# Mutating a nanobody against a bacterial methyltransferase domain protein

The target was a bacterial protein containing a methyltransferase small domain. Its binding site consisted largely of loops, bordered by strands and helices, and mixed hydrophobic side chains with charged ones.

Target sequence: MWLLVLNETLDNFLGGRIKLVQPSDGYRAAIDPIFLAASIHPKPHEKILDVGAGVGTASISLAVRCPHAQVFGLEVQSNLVQFAFTNIEANQVKDRVEMVNGDLLSPPSFLKPNSFDHVMTNPPYYEYNRGQSSPDPGKAQANIETVDLGKWIKACLKMLKPRGVFTMIHRAERLSEILHHLRNRVGDLVIYPLWPGGNKPARRILIQGRKNIRGEIRLAQGMMLHGGAEKYTPEAEAILRHAQALIL

Starting nanobody: QVQLVESGGGSVQAGGSLRLSCAASGTLSEYDAVGWFRQAPGKEREGVAALFFLSEKAYYADSVKGRFTVSLDNAKNTVYLQMNSLKPEDTALYYCAAADGSGLGNWLRGNFDYWGQGTQVTVSA

The two are predicted to dock like this:
């Protein structure tokens, strides 16, 4: 199916290494899926599940950097999945990226538990409220539910092999909740803050660890995103524009 | 957290122009997006125009494409909405907003994080 030009945009990512078609009136990929994908270091033929894959940003970014990996994206919103199909074809990664329209809480049976070497996820900040109009902004902050991270994390971990790697990017303000749901399930955790600049608190974090492993938590120095003459620091540009891997 | 203050609203005849400004207490380019929303009486708030910094592109609601332009003056830490060829249907309270991250949010439906108080634009026939 051809996407309507009036309801879509074509955007460059990774310095033009990938191009994404996205809905003009909806979803917009930010830096989060790029940093998420950069933190994944699969061995040849390892399987990666991208939970909440959107238009395929993280999945495709990973597949372009790591051509030997197999990536599966799971996305509940069928319109986003249609964009992801287009993007997979346009970036010539159909041989190693598969997008699946499905609900993480009731996944298709062919996505078997305990079968992925990596699960990576960029959960939405807010629950999708299908068929309802967005609330008033002042009222919206009172009425918009944040995503249930407990259910999200539990479902992600169900798909992961024992000792497989769980990776998540999300808002730093939910860190304590995230750690609560990872306790006794995922170890050797690294918490990697993304600092906006100056003496400002981190607003996003990457968290990575291994299922069913005991080990110490490491709070990493993280990365400063801004604060120089350019919009992004050289370290952030390496990830965002030059498609370099990120070692947590 | 960033504080946003809109200005430049007012009354204008159809076909006229206005420029809205949004001054920020923090550096707007350190967010993932900044933009403008509007709410007419009895209607839901809708996205008008937004800048997304990673893609380096501005996006517009269909109803304003070709007439409105969003821009950022990074030195003044101010986002603008230039509104040309105004129509009575553009009458609304206009809000400036900023966002961290996109997740799976819908920007036209107001999934931004930080909001100003709004400035009134009234377009007479």

Numbering runs sequentially along each chain rather than following an antibody scheme. All structures and changes in binding described here were computed, not measured. Each mutant was made from, and compared with, the best design so far, called the working design.

## 1. Mutant p.Asp32Phe + p.Trp107Gln

This mutant showed a predicted loss in affinity. In CDR1, Asp32 had formed a salt bridge with target Arg204, whereas phenylalanine lay against target His226 and Glu230 in a different binding pose. In CDR3, glutamine lost the tryptophan's hydrogen bond to the target Ser24 backbone and found no steady partner. Either mutation could have been responsible.

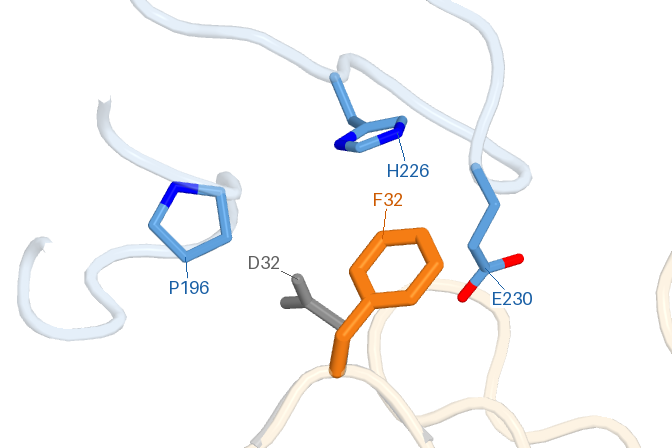
The p.Asp32Phe site near target His226 and Glu230, with the old binder overlaid on the new pose (old side chain gray, new orange, target residues blue). Only one of the repeated predictions is pictured each time, with dashes for its possible hydrogen bonds; a bond that most other predictions lack is treated as absent in the text.

## 2. Mutant p.Asp32Glu

With p.Asp32Glu, the binder was a weaker predicted hit than the working design. Glutamate still touched target Ala30 and no longer sat near the target's own Asp32, a like charge, but it lost the Arg204 salt bridge. Side-chain length apparently mattered as well as charge.

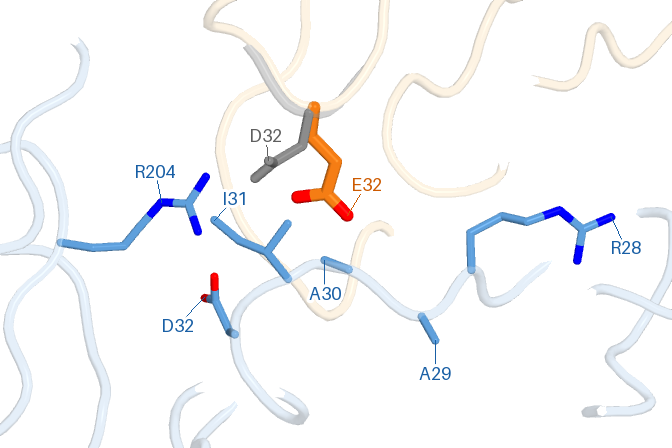
The p.Asp32Glu site with target Ala30, Asp32 and Arg204.

## 3. Mutant p.Gly110Glu

On this prediction, p.Gly110Glu made binding far weaker. Gly110 in CDR3 had no steady target contact, and the mutant could not be placed reliably, so contacts offered no explanation. Glycine may have allowed a backbone shape the loop needed.

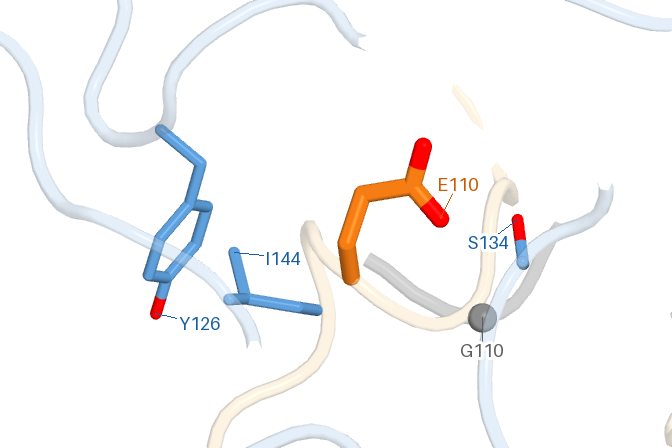
The p.Gly110Glu mutant overlaid on the earlier pose, near target Tyr126, Ser134 and Ile144.

## 4. Mutant p.Asp100Glu

Computed affinity diminished with p.Asp100Glu. This CDR3 position kept its salt bridge to target Arg203 but lost a backbone hydrogen bond to target Arg171. The pose shifted, and binder Glu30 and Asp113 also lost hydrogen bonds, suggesting that the extra methylene disturbed the wider fit.

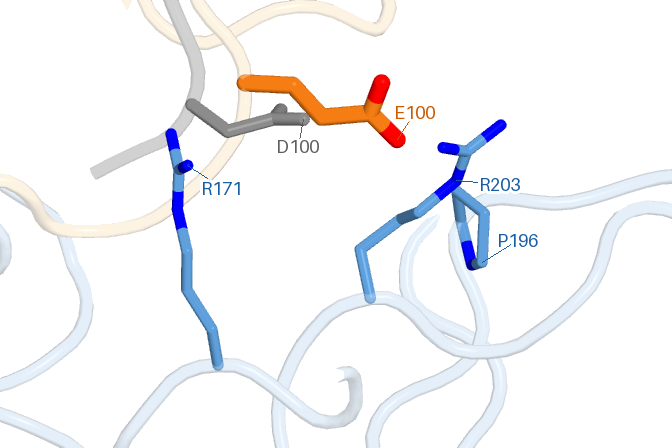
The p.Asp100Glu site with target Arg171, Pro196 and Arg203.

## 5. Mutant p.Gly103Arg

Following p.Gly103Arg, the target was expected to be bound about as well as before. Gly103 in CDR3 had only grazed target Tyr27, and arginine added equally faint contact with target Arg28 and Tyr125. The mutation was not kept.

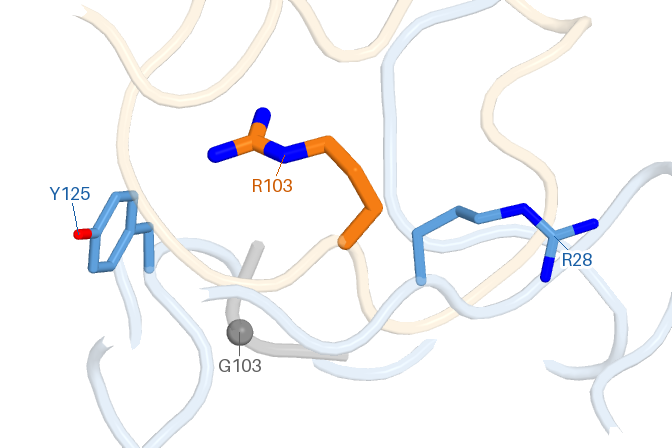
The p.Gly103Arg site near target Arg28 and Tyr125, with the old binder overlaid on the new pose.

## 6. Mutant p.Leu104Ser

The p.Leu104Ser mutant lost predicted affinity. Leucine had reached from CDR3 to target Tyr27 and Pro124, while serine reached only Tyr27. A small polar side chain probably covered these rings less well.

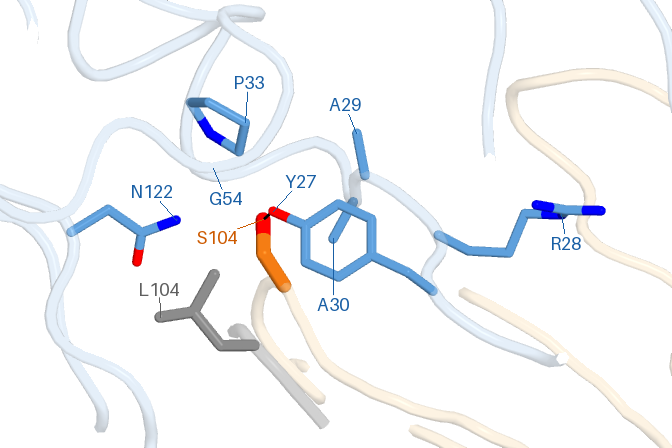
The p.Leu104Ser site with target Tyr27, Gly54 and Asn122.

## 7. Mutant p.Leu54Trp

The binder carrying p.Leu54Trp was modelled as a weaker hit. Leu54 in CDR2 had nestled among target Phe13, Ala30, Ile31 and Leu240. Tryptophan kept most of these neighbours but lost Ala30 and a backbone hydrogen bond to target Arg241. This hydrophobic patch seemed to suit the smaller residue.

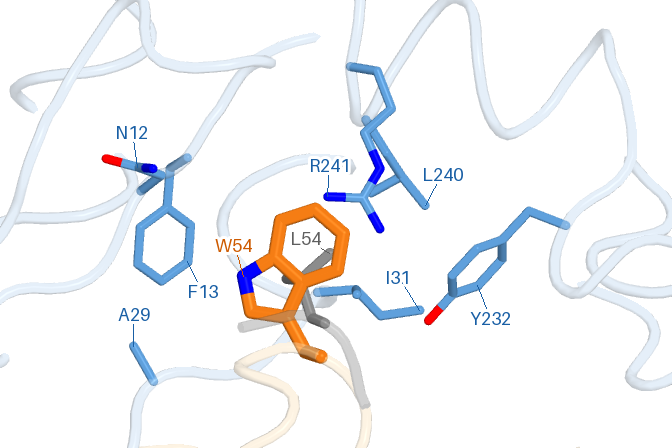
The p.Leu54Trp site with target Phe13, Ile31, Leu240 and Arg241.

## 8. Mutant p.Gly103Ser

By prediction, p.Gly103Ser left binding much the same. Serine brushed target Arg28 as well as the Tyr27 that glycine had grazed. As with arginine, the side chain seemed to find little to hold, and glycine stayed.

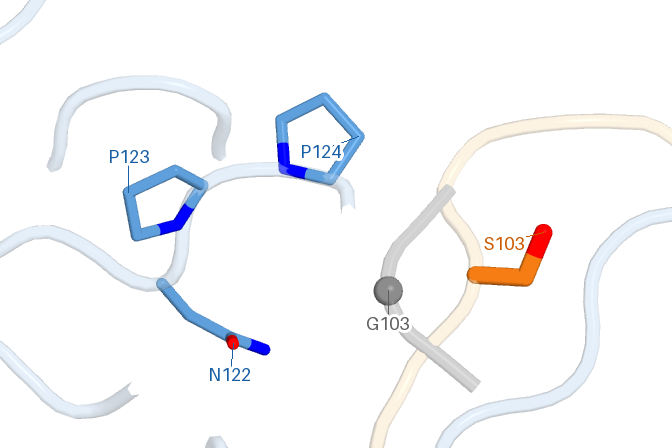
The p.Gly103Ser site near target Asn122, Pro123 and Pro124.

## 9. Mutant p.Ser55Leu

Computed affinity improved with p.Ser55Leu. Serine in CDR2 had touched only target Asp11, whereas leucine also reached target Phe13, plausibly extending the hydrophobic contact made by neighbouring Leu54. Binder Asp100 also gained a salt bridge to target Arg204. This mutant became the working design.

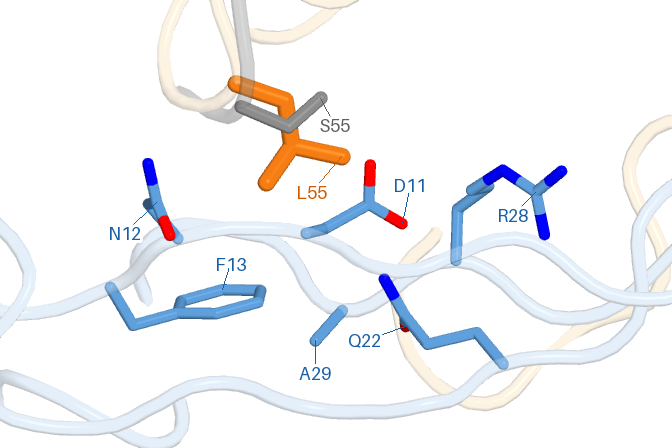
The p.Ser55Leu site with target Asp11, Phe13 and Gln22.

## 10. Mutant p.Ser29Phe + p.Tyr114Trp

Following these mutations, the target was expected to be bound better than by the working design. CDR1 position 29 moved its contact from target Glu230 to Lys231. In CDR3, tryptophan rested against target Arg203, which tyrosine had only skimmed. Aromatic rings often lie well along such long, basic side chains.

Elsewhere, binder Glu56 gained a salt bridge to target Lys231, and framework Arg45 gained hydrogen bonds to target Gln132 and Ser133. Both mutations were carried forward, though their separate contributions were unknown.

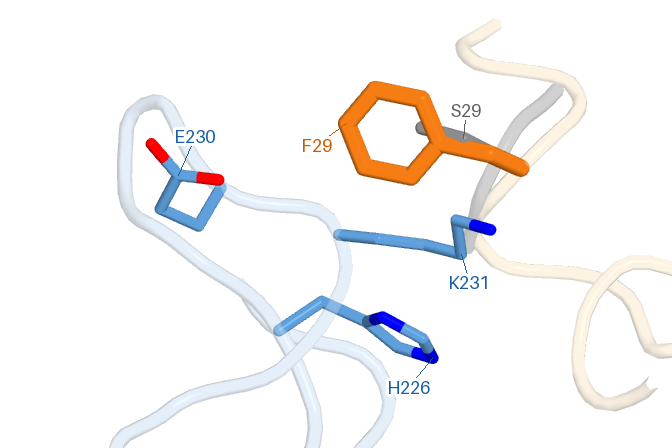
The p.Ser29Phe site with target His226, Glu230 and Lys231.

## 11. Mutant p.Tyr59Arg + p.Asp100Asn

This pair gave a predicted drop in affinity. In CDR2, arginine replaced the tyrosine's hydrogen bond to target Asp11 with a salt bridge and hydrogen-bonded to target Thr9, but lost contact with target Arg28. Neutral Asn100 gave up the salt bridge to target Arg203. That lost charge was a plausible cause, but neither mutation was tested alone.

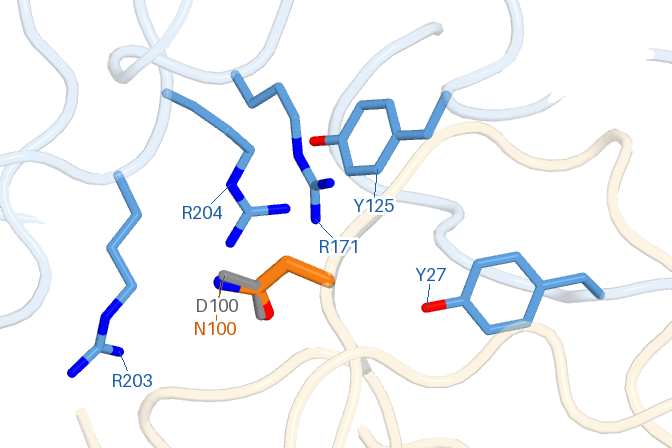
The p.Asp100Asn site with target Arg171, Arg203 and Arg204.

## 12. Mutant p.Leu104Gly + p.Asn111Pro

With both mutations, the binder was a weaker modelled hit. Leu104 had lain against target Tyr27, Gly52 and Pro124, while glycine only skimmed Tyr27 and Arg28. CDR3 position 111 remained in marginal contact with target Tyr126. The result echoed p.Leu104Ser, although proline could also have strained the loop.

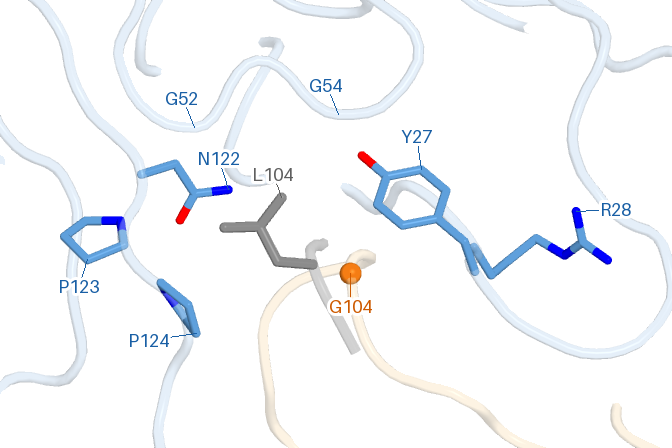
The p.Leu104Gly site with target Tyr27, Gly52 and Pro124.

## 13. Mutant p.Asp32Glu + p.Leu55Glu

On this prediction, the pair made binding far weaker. This time Glu32 kept the salt bridge to target Arg204 and added a hydrogen bond to the target Ile31 backbone. Glu55 still touched target Phe13 and hydrogen-bonded to target Gln22, but placed a negative charge beside target Asp11. Binder Glu56 also lost its bridge to target Lys231. Repulsion may have outweighed the new bonds, though p.Asp32Glu had already fared worse alone.

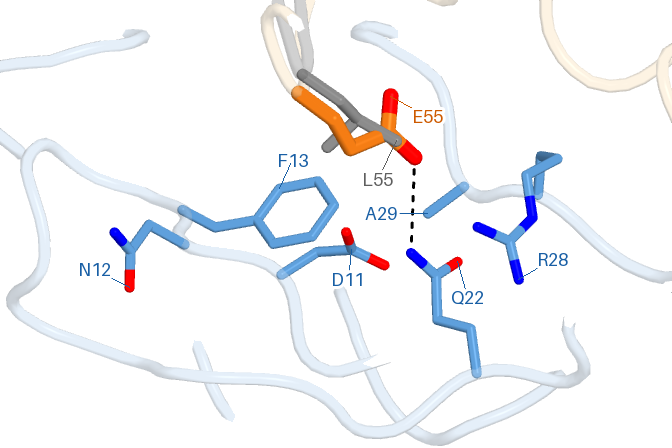
The p.Leu55Glu site with target Asp11, Phe13 and Gln22.

## 14. Mutant p.Asp100Gln

Computed affinity fell sharply with p.Asp100Gln. Glutamine touched target Arg203 and Arg204 and made a backbone hydrogen bond to target Arg171, but the Arg203 salt bridge was gone. Framework Arg45 and Tyr95 also lost their hold on the target's Gln132–Pro135 loop. Together with the glutamate and asparagine results, this suggested that both short length and negative charge mattered here.

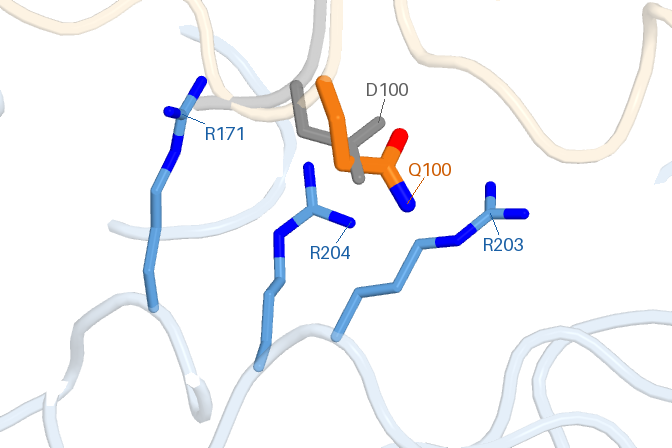
The p.Asp100Gln site with target Arg171, Arg203 and Arg204.

## The resulting design

The best design was p.Ser29Phe + p.Ser55Leu + p.Tyr114Trp. It was predicted to bind far better than the starting nanobody, with moderate confidence in the modelled interface.

Final sequence: QVQLVESGGGSVQAGGSLRLSCAASGTLFEYDAVGWFRQAPGKEREGVAALFFLLEKAYYADSVKGRFTVSLDNAKNTVYLQMNSLKPEDTALYYCAAADGSGLGNWLRGNFDWWGQGTQVTVSA

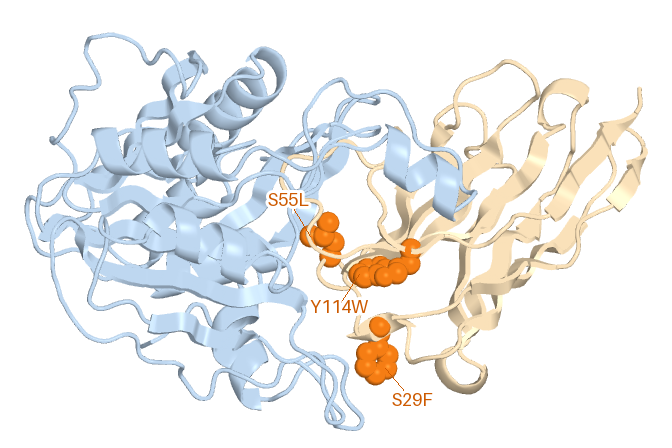
The final complex, with the target pale blue, the binder pale orange and side chains that differ from the start as orange spheres.

## What this target wants from a binder

The predictions favored short acidic side chains at binder positions 32 and 100, facing target Arg204 and Arg203. They favored leucines at 54 and 55, by target Phe13, and at 104, against target Tyr27 and Pro124. Phe29 and Trp114 helped as a pair, lying along target Lys231 and Arg203. Binder Glu30, Glu56, Lys57 and Asp113 supplied further salt bridges but were never varied, while position 103 tolerated both replacements without benefit.

The predictions disfavored lengthening either aspartate, neutralizing Asp100, enlarging Leu54 to tryptophan, shrinking Leu104 and replacing Gly110 with glutamate. Less certainly, because the evidence came from a double mutant, they argued against an acid at position 55 beside target Asp11.